Optimizing a heavy- and light-chain antibody against a helical coiled-coil protein

Target, a coiled coil domain-containing protein from Candidatus Accumulibacter aalborgensis (possibly one domain of it): MSTRRDEYIEKMKLQLDDVNAKMSALEAKAQEAKAGAHEKYQAEMAKLREQSQLAIAKLDELRAAGEDSWETMVAEMEKLRDAFIRSFHYFKSQI
Starting antibody, heavy-chain and light-chain variable domains: VH: EVQLVESGGGLVQPGGSLRLSCAASGFDFDDYRMHWVRQAPGKGLEWVASILAFFSFTYYADSVKGRFTISADTSKNTAYLQMNSLRAEDTAVYYCARGGAVYSEDDAFDYWGQGTLVTVSS VL: DIQMTQSPSSLSASVGDRVTITCRASQSIGNYLAWYQQKPGKAPKLLIYSASSLQSGVPSRFSGSRSGTDFTLTISSLQPEDFATYYCQQTGLTFPTPLTFGQGTKVEIK

Co-folded model of the target and the binder:
């Protein structure tokens, strides 16, 4: 029975979607920053986009995971989500 | 100055419901993890639930999953714990606590409220 | 879940004694461990974070240390206001674990 796995995957997808939606607002705020910080903020946005791509890719792998690999892949998925969230909040705190 | 004030505790029958509030002031509620911790009479501390208010990400102890719901209203700087299907073993003082900034990997609880007592008894 | 095991459950000591409380994690948690003091009828108070960092306003007689998964809280010279219950807590955001507390150590006056 995969109902619990389906619920976990859907919850994780909604969480990642929410962070990604908020990235647009964060990017707009960073573009209003002073010209001297522009390159720094572009680098931070690129890092966030990369972390988003890694988390989305891991979620796709988790959808295909067999029973034996599920717990390990959930651990990896949560590490990627948490790193993405931490980087988001760090960048938000800088602008 | 950072302050946390819990409210909403009381006496309730088994199977009943109760909603706790934690009013926070003195810091940016969006930037911190917030937690509920309970302590049964004469017992130790037990983590119950956590929320990242900015994203409304929630986490629960296994003992309360499916029965308790943590939420937040960031416009009021307030966290809530909705407790349903209460049992005698849920009797405790419930504390809210501020954890680390969301970007931090360390989530030590540096500020605590005074606690609110929940008694589940026939 | 990560289990945090404290020892001893209680101890009796005299003012001026060196007191040591141990907390063991069931798996590696790095330095993500906090120590709290709780007096009867009061909320816990943070003493140590990140295994060994002293919280602002906490007396220097309190210290924390780590050896692998074993963590130690030391009170170098026990004072009358130090009679309390002490808790350790795993504070890292690691999978799949909740933020678990040790069961507590009660420090009583002899």
């Amino acid at each position: 029975m995969s109902t619990r796995r389906d619920e976990y995957i859907e919850k994780m997808k909604l969480q990642l979607d929410d962070v990604n939606a908020k990235m647009s607002a964060l990017e707009a705020k960073a573009q209003e920053a002073k010209a001297g910080a522009h390159e720094k903020y572009q680098a931070e946005m690129a890092k966030l986009r990369e972390q988003s791509q890694l988390a989305i890719a891991k979620l796709d792998e988790l959808r295909a995971a067999g029973e034996d690999s599920w717990e390990t892949m959930v651990a990896e998925m949560e590490k990627l989500r948490d790193a993405f969230i931490r980087s988001f909040h760090y960048f938000k705190s800088q602008i | 100055e950072v302050q946390l004030v819990e409210s909403g505790g009381g006496l309730v029958q088994p199977g009943g419901s109760l909603r706790l509030s934690c009013a926070a002031s003195g810091f940016d509620f969006d930037d911190y993890r917030m937690h509920w911790v309970r302590q049964a009479p004469g017992k130790g501390l037990e983590w119950v639930a956590s929320i990242l208010a900015f994203f409304s990400f929630t986490y629960y102890a296994d003992s309360v999953k499916g029965r308790f719901t943590i939420s937040a209203d960031t416009s009021k700087n307030t966290a809530y714990l909705q407790m349903n299907s209460l049992r005698a073993e849920d009797t405790a003082v419930y504390y809210c606590a501020r954890g680390g900034a969301v970007y931090s990997e360390d989530d030590a609880f540096d500020y605590w409220g005074q606690g609110t007592l929940v008694t589940v008894s026939s | 879940d990560i289990q945090m095991t404290q020892s001893p459950s209680s101890l009796s000591a005299s003012v001026g004694d060196r007191v040591t409380i141990t907390c063991r994690a069931s798996q590696s948690i790095g330095n993500y461990l906090a120590w709290y003091q709780q007096k009867p009828g009061k909320a816990p108070k943070l003493l140590i974070y990140s295994a060994s960092s002293l919280q602002s306003g906490v007396p220097s007689r309190f210290s924390g240390s780590r050896s692998g998964t074993d963590f130690t809280l030391t009170i170098s010279s026990l004072q009358p206001e130090d009679f309390a219950t002490y808790y350790c807590q795993q504070t890292g955001l690691t999978f799949p674990t909740p933020l678990t507390f040790g069961q507590g150590t009660k420090v009583e006056i002899k």

Every structure and binding outcome here is a computer prediction; nothing was measured in an assay. Residues are numbered sequentially along each chain.

The site lies on helical segments of the target. One stretch offers Lys11, Gln15, Asp18, Val19 and Lys22; the other runs from Glu78 to Ser93. Greasy Val19 and Ile85 sit among many charged residues, with aromatic Phe88, His89 and Tyr90 nearby. In the starting model, heavy-chain Phe54, Phe55 and Phe57 (CDR-H2) cover the greasy and aromatic part. Heavy-chain Asp31 (CDR-H1) pairs with target Lys92, and heavy-chain Glu105 (CDR-H3) with target Arg86. Each mutant below is compared with the reference, meaning the best design so far.

1. The mutant with heavy-chain S104Y is predicted to bind about as well as the reference, which stays in place. Ser104, in CDR-H3, sits at the margin of target Arg86, and Tyr104 comes no closer. Heavy-chain Asp31 gains a hydrogen bond to target His89 and heavy-chain Phe55 touches Ile85. The larger ring probably adds little because it finds no real partner.

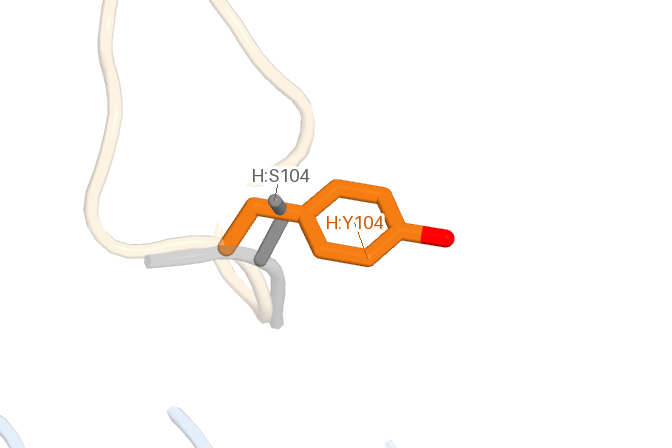
Close-up of heavy-chain S104Y, old side chain gray and new one orange; target residues would be blue, but none is close enough to be drawn. Each close-up shows one of several predicted models, with close polar atoms joined by dashes; a bond that most other predictions lack is treated as absent in the text.

2. If we introduce heavy-chain D107R, what we see is tighter predicted binding, and this mutant becomes the reference. Asp107, in CDR-H3, has no lasting target contact; Arg107 forms a salt bridge with target Asp82. Elsewhere, heavy-chain Asp31 hydrogen-bonds to His89, Phe55 reaches Ile85, and Tyr59 hydrogen-bonds to Arg81. A likely reason is charge: a positive side chain suits an acidic neighbor better than a negative one.

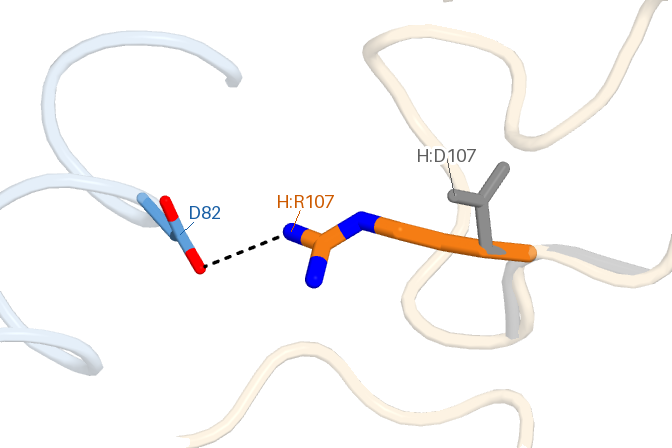
Close-up of heavy-chain D107R with target Asp82, the old binder laid onto the new pose.

3. Heavy-chain F57N makes predicted binding much weaker, so the reference is unchanged. Phe57, in CDR-H2, lies against target Gln15 and Ile85. With Asn57, the model no longer settles on a placement it can trust. The small polar side chain presumably cannot replace the ring's greasy contact with Ile85.

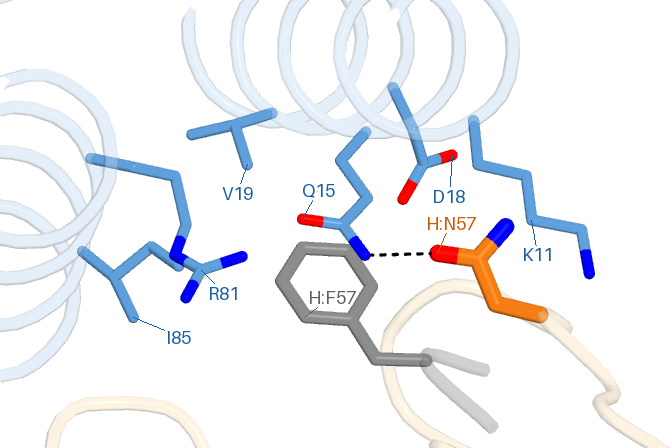
Close-up of heavy-chain F57N with target Lys11, Gln15, Asp18, Val19, Arg81 and Ile85.

4. A change is made to the heavy chain: V102T. The predicted outcome for binding is no real change, and the reference stays. Val102, in CDR-H3, touches target His89; Thr102 hydrogen-bonds to that same residue. Farther away, heavy-chain Asp62 pairs with target Arg4, while heavy-chain Lys65 sits near Arg4 with the same charge. One kind of contact with His89 seems to stand in for the other.

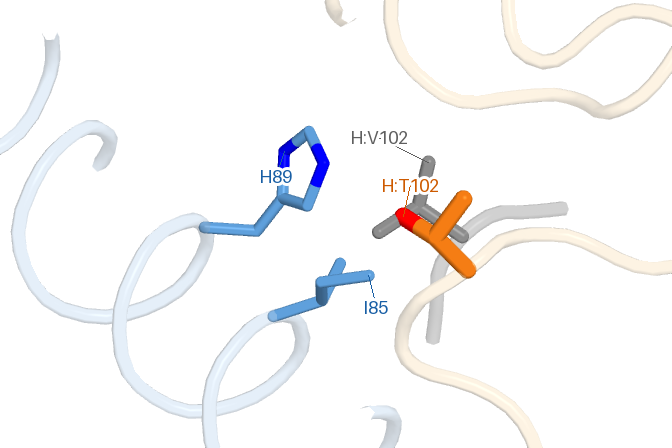
Close-up of heavy-chain V102T with target Ile85 and His89.

5. The mutant with heavy-chain Y103R is predicted to bind better than the reference and takes its place. Tyr103, in CDR-H3, rests on target His89; Arg103 covers both His89 and Tyr90. Heavy-chain Asp31 exchanges its hydrogen bond to His89 for a salt bridge with Lys92, and the backbone of heavy-chain Asp30 now bonds to His89. Heavy-chain Lys65 again nears the like-charged Arg4. The long arginine side chain may help by spanning two aromatic neighbors, but the other shifts could matter as much.

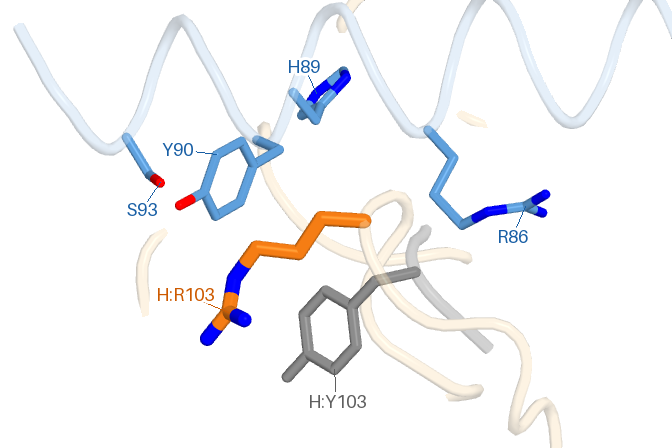
Close-up of heavy-chain Y103R with target Arg86, His89, Tyr90 and Ser93.

6. If we introduce heavy-chain V102T into this new reference, what we see is looser predicted binding, and the mutation is not kept. Val102 now touches both target Ile85 and His89, whereas Thr102 keeps only His89. Heavy-chain Leu52 moves onto Ile85, but the backbone bond from heavy-chain Asp30 to His89 disappears. Valine probably matters more here than in the earlier background because it now has a greasy partner to lose.

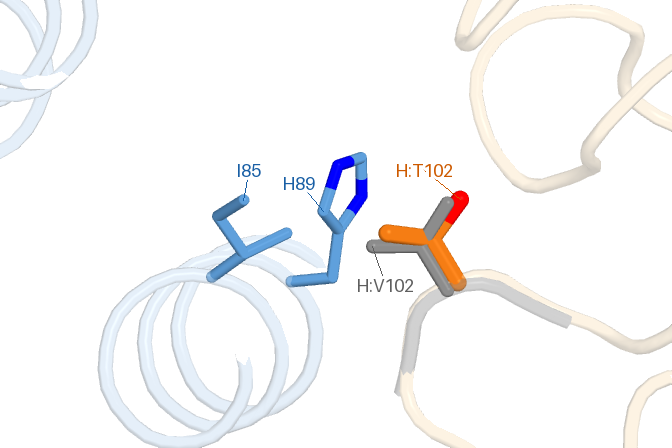
Close-up of heavy-chain V102T, in the newer background, with target Ile85 and His89.

7. Heavy-chain D31Y makes predicted binding much weaker, and the reference holds. Asp31, in CDR-H1, forms a salt bridge with target Lys92. Tyr31 leaves the model without a reliable placement. Tyrosine carries no negative charge to offer the lysine, which is a plausible reason for the drop.

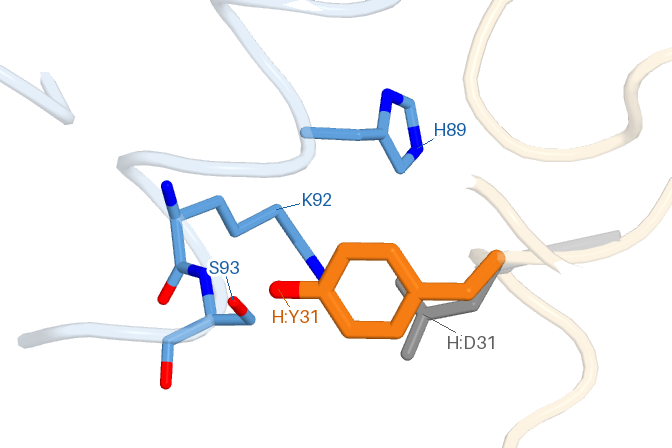
Close-up of heavy-chain D31Y with target His89, Lys92 and Ser93, the mutant laid onto the earlier design's pose.

8. A change is made next door in CDR-H1: heavy-chain D30M. The predicted outcome is a large decline, so Asp30 stays. Its backbone bonds to target His89, while Met30 has no lasting contact. The whole pose shifts: heavy-chain Asp31 loses Lys92, and heavy-chain Phe54 and Phe55 both leave Lys22. A greasy side chain seems a poor fit among these polar groups, though the contacts do not show what sets off the shift.

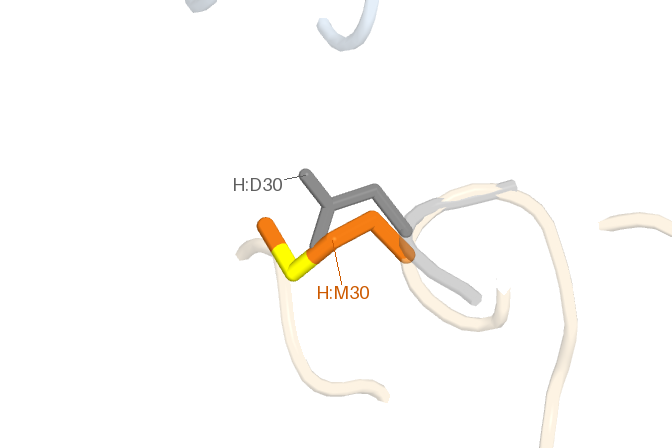
Close-up of heavy-chain D30M, the old binder laid onto the new pose; no target residue is close enough to be drawn.

9. The mutant with heavy-chain Y59Q is predicted to bind far less well than the reference, which remains. Tyr59, in CDR-H2, hydrogen-bonds to target Gln15 and Arg81; Gln59 only skirts Lys11. The backbone of light-chain Phe95 gains bonds to Arg81 and Asp82, but its ring leaves target Tyr8 and Val74, and the heavy-chain Asp30 bond to His89 goes too. Glutamine is polar but smaller, and probably cannot fill tyrosine's place.

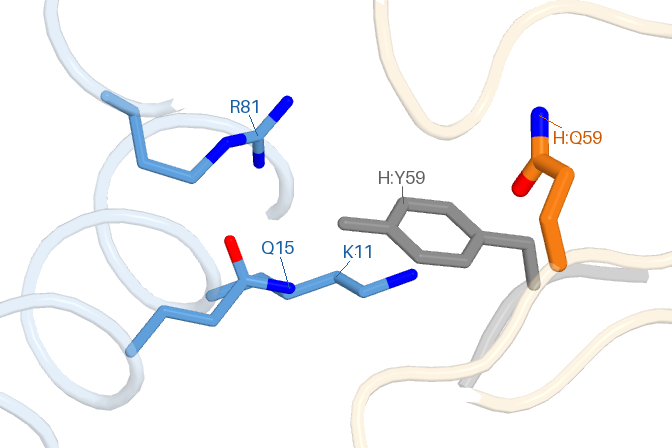
Close-up of heavy-chain Y59Q with target Lys11, Gln15 and Arg81.

10. If we introduce heavy-chain D30L, what we see is much looser predicted binding, and the reference is kept. The backbone of Asp30 bonds to target His89; with Leu30 the model finds no dependable arrangement. As with methionine, a greasy side chain replaces a charged one, which again looks unsuited to this spot.

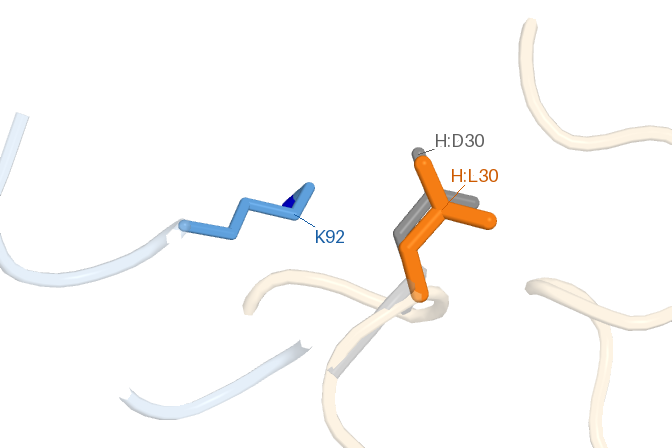
Close-up of heavy-chain D30L with target Lys92, the mutant laid onto the earlier design's pose.

11. Light-chain T94G makes predicted binding no different, and the reference stays. Thr94, in CDR-L3, only brushes target Glu78, and Gly94 has no side chain to reach it. The heavy-chain Asp30 backbone bond to His89 is also lost, without visible cost. There was probably too little contact at position 94 to miss.

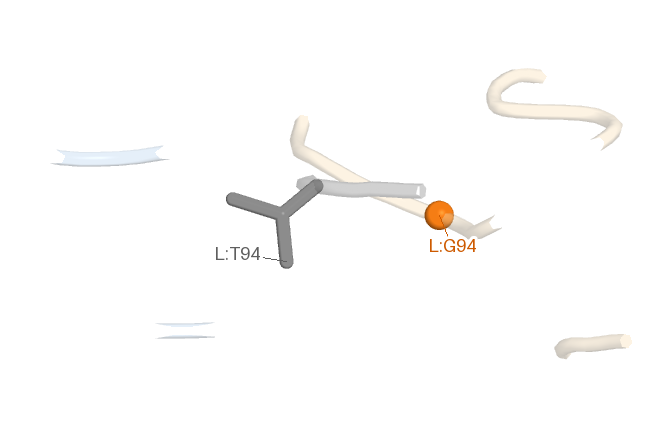
Close-up of light-chain T94G, the old binder laid onto the new pose; no target residue is close enough to be drawn.

12. A change is made to the light chain: P96D. The predicted outcome for binding is an improvement, and this mutant becomes the reference. Pro96, in CDR-L3, makes no lasting contact. Asp96 forms a salt bridge with target Arg81 and touches Glu78, despite lying near the like charges of Glu78 and Asp82. Light-chain Phe95 gains a backbone bond to Asp82, and heavy-chain Leu52 and Phe57 reach Ile85 and Asp18. In exchange, heavy-chain Phe55 leaves Ile85 and His89, and the Asp30 backbone bond is lost. The new pairing with Arg81 is the likeliest benefit.

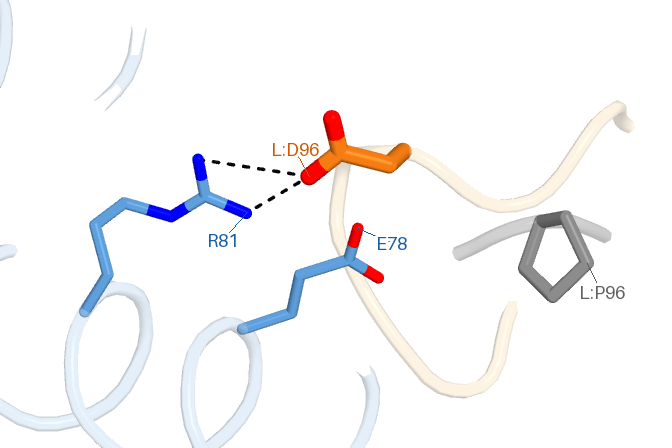
Close-up of light-chain P96D with target Glu78 and Arg81, the old binder laid onto the new pose.

13. The mutant with heavy-chain R103Y, which restores the original tyrosine, is predicted to match the reference, so Arg103 is retained. Both side chains lie against target His89, Tyr90 and Ser93, which may be why they come out level. Around them, heavy-chain Glu105 loses Arg86 and Leu52 loses Ile85, while Asp31 and Phe55 gain His89 and the backbone of Val102 bonds to Arg86.

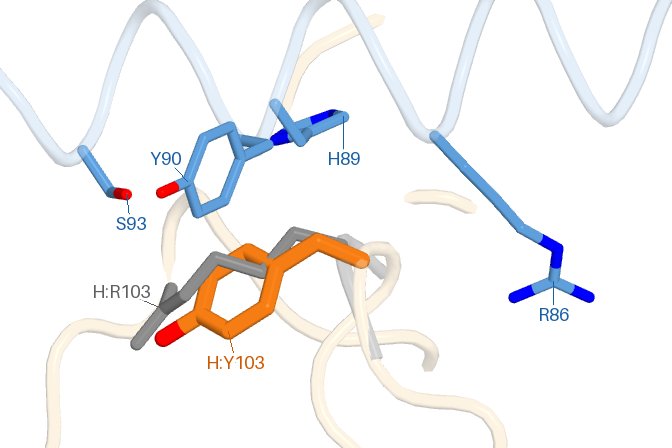
Close-up of heavy-chain R103Y with target Arg86, His89, Tyr90 and Ser93.

14. If we introduce light-chain D96W, what we see is much looser predicted binding, and Asp96 stays. Asp96 pairs with target Arg81 and touches Glu78; Trp96 merely grazes Glu78. The lost charge pairing probably hurts, and tryptophan's bulk may add to it, since the uncharged but smaller proline was workable here.

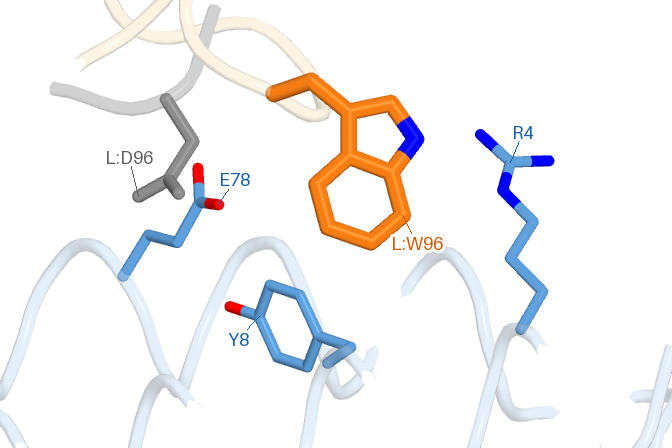
Close-up of light-chain D96W with target Arg4, Tyr8 and Glu78, the old binder laid onto the new pose.

15. Heavy-chain F55N makes predicted binding much weaker, and the reference is unchanged. Phe55, in CDR-H2, lies against target Val19, Lys22 and Phe88. With Asn55, the model has no placement it can stand behind. Asparagine likely offers too little greasy surface for Val19 and Phe88.

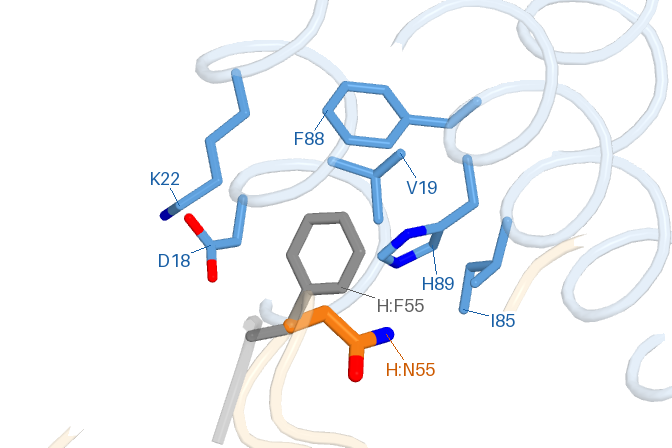
Close-up of heavy-chain F55N with target Asp18, Val19, Lys22, Ile85, Phe88 and His89, the mutant laid onto the earlier design's pose.

The best design carries heavy-chain D107R and Y103R and light-chain P96D, and is predicted to bind far better than the starting antibody: VH: EVQLVESGGGLVQPGGSLRLSCAASGFDFDDYRMHWVRQAPGKGLEWVASILAFFSFTYYADSVKGRFTISADTSKNTAYLQMNSLRAEDTAVYYCARGGAVRSEDRAFDYWGQGTLVTVSS VL: DIQMTQSPSSLSASVGDRVTITCRASQSIGNYLAWYQQKPGKAPKLLIYSASSLQSGVPSRFSGSRSGTDFTLTISSLQPEDFATYYCQQTGLTFDTPLTFGQGTKVEIK

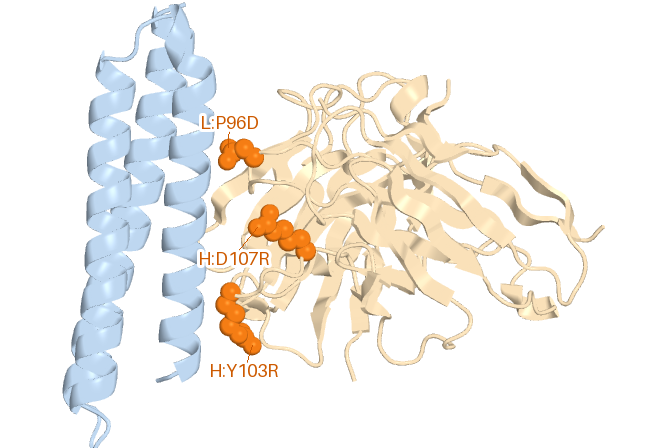
The whole final complex, target pale blue and binder pale orange, with the side chains that differ from the start as orange spheres.

What does this target want from a binder? The predictions favor large aromatic side chains at heavy-chain 55 and 57, over Val19, Phe88 and Ile85; asparagine fails at both. Heavy-chain Phe54 makes similar contacts but was never varied. Tyrosine is favored at heavy-chain 59 over glutamine.

Charge should match its neighbor. The predictions favor aspartate at heavy-chain 31, facing Lys92, and at light-chain 96, facing Arg81, where tryptophan does badly. Heavy-chain 30 is best left as aspartate, since both greasy replacements fail. Arginine beats aspartate at heavy-chain 107, although in the final model it sits near like-charged Arg86 and its salt bridge with Asp82 is no longer seen, so the reason for its benefit is less certain.

Some positions depend on context. Valine at heavy-chain 102 is the safer choice, because threonine is harmless in one background and costly in another. At heavy-chain 103, arginine helps when introduced, yet tyrosine later does equally well. Heavy-chain 104 and light-chain 94 look tolerant, though Thr94 does contact Glu78 in the final model, where it was not retested. Above all, the predictions advise against small polar residues in the aromatic patch and against greasy or bulky ones where a charge is already paired.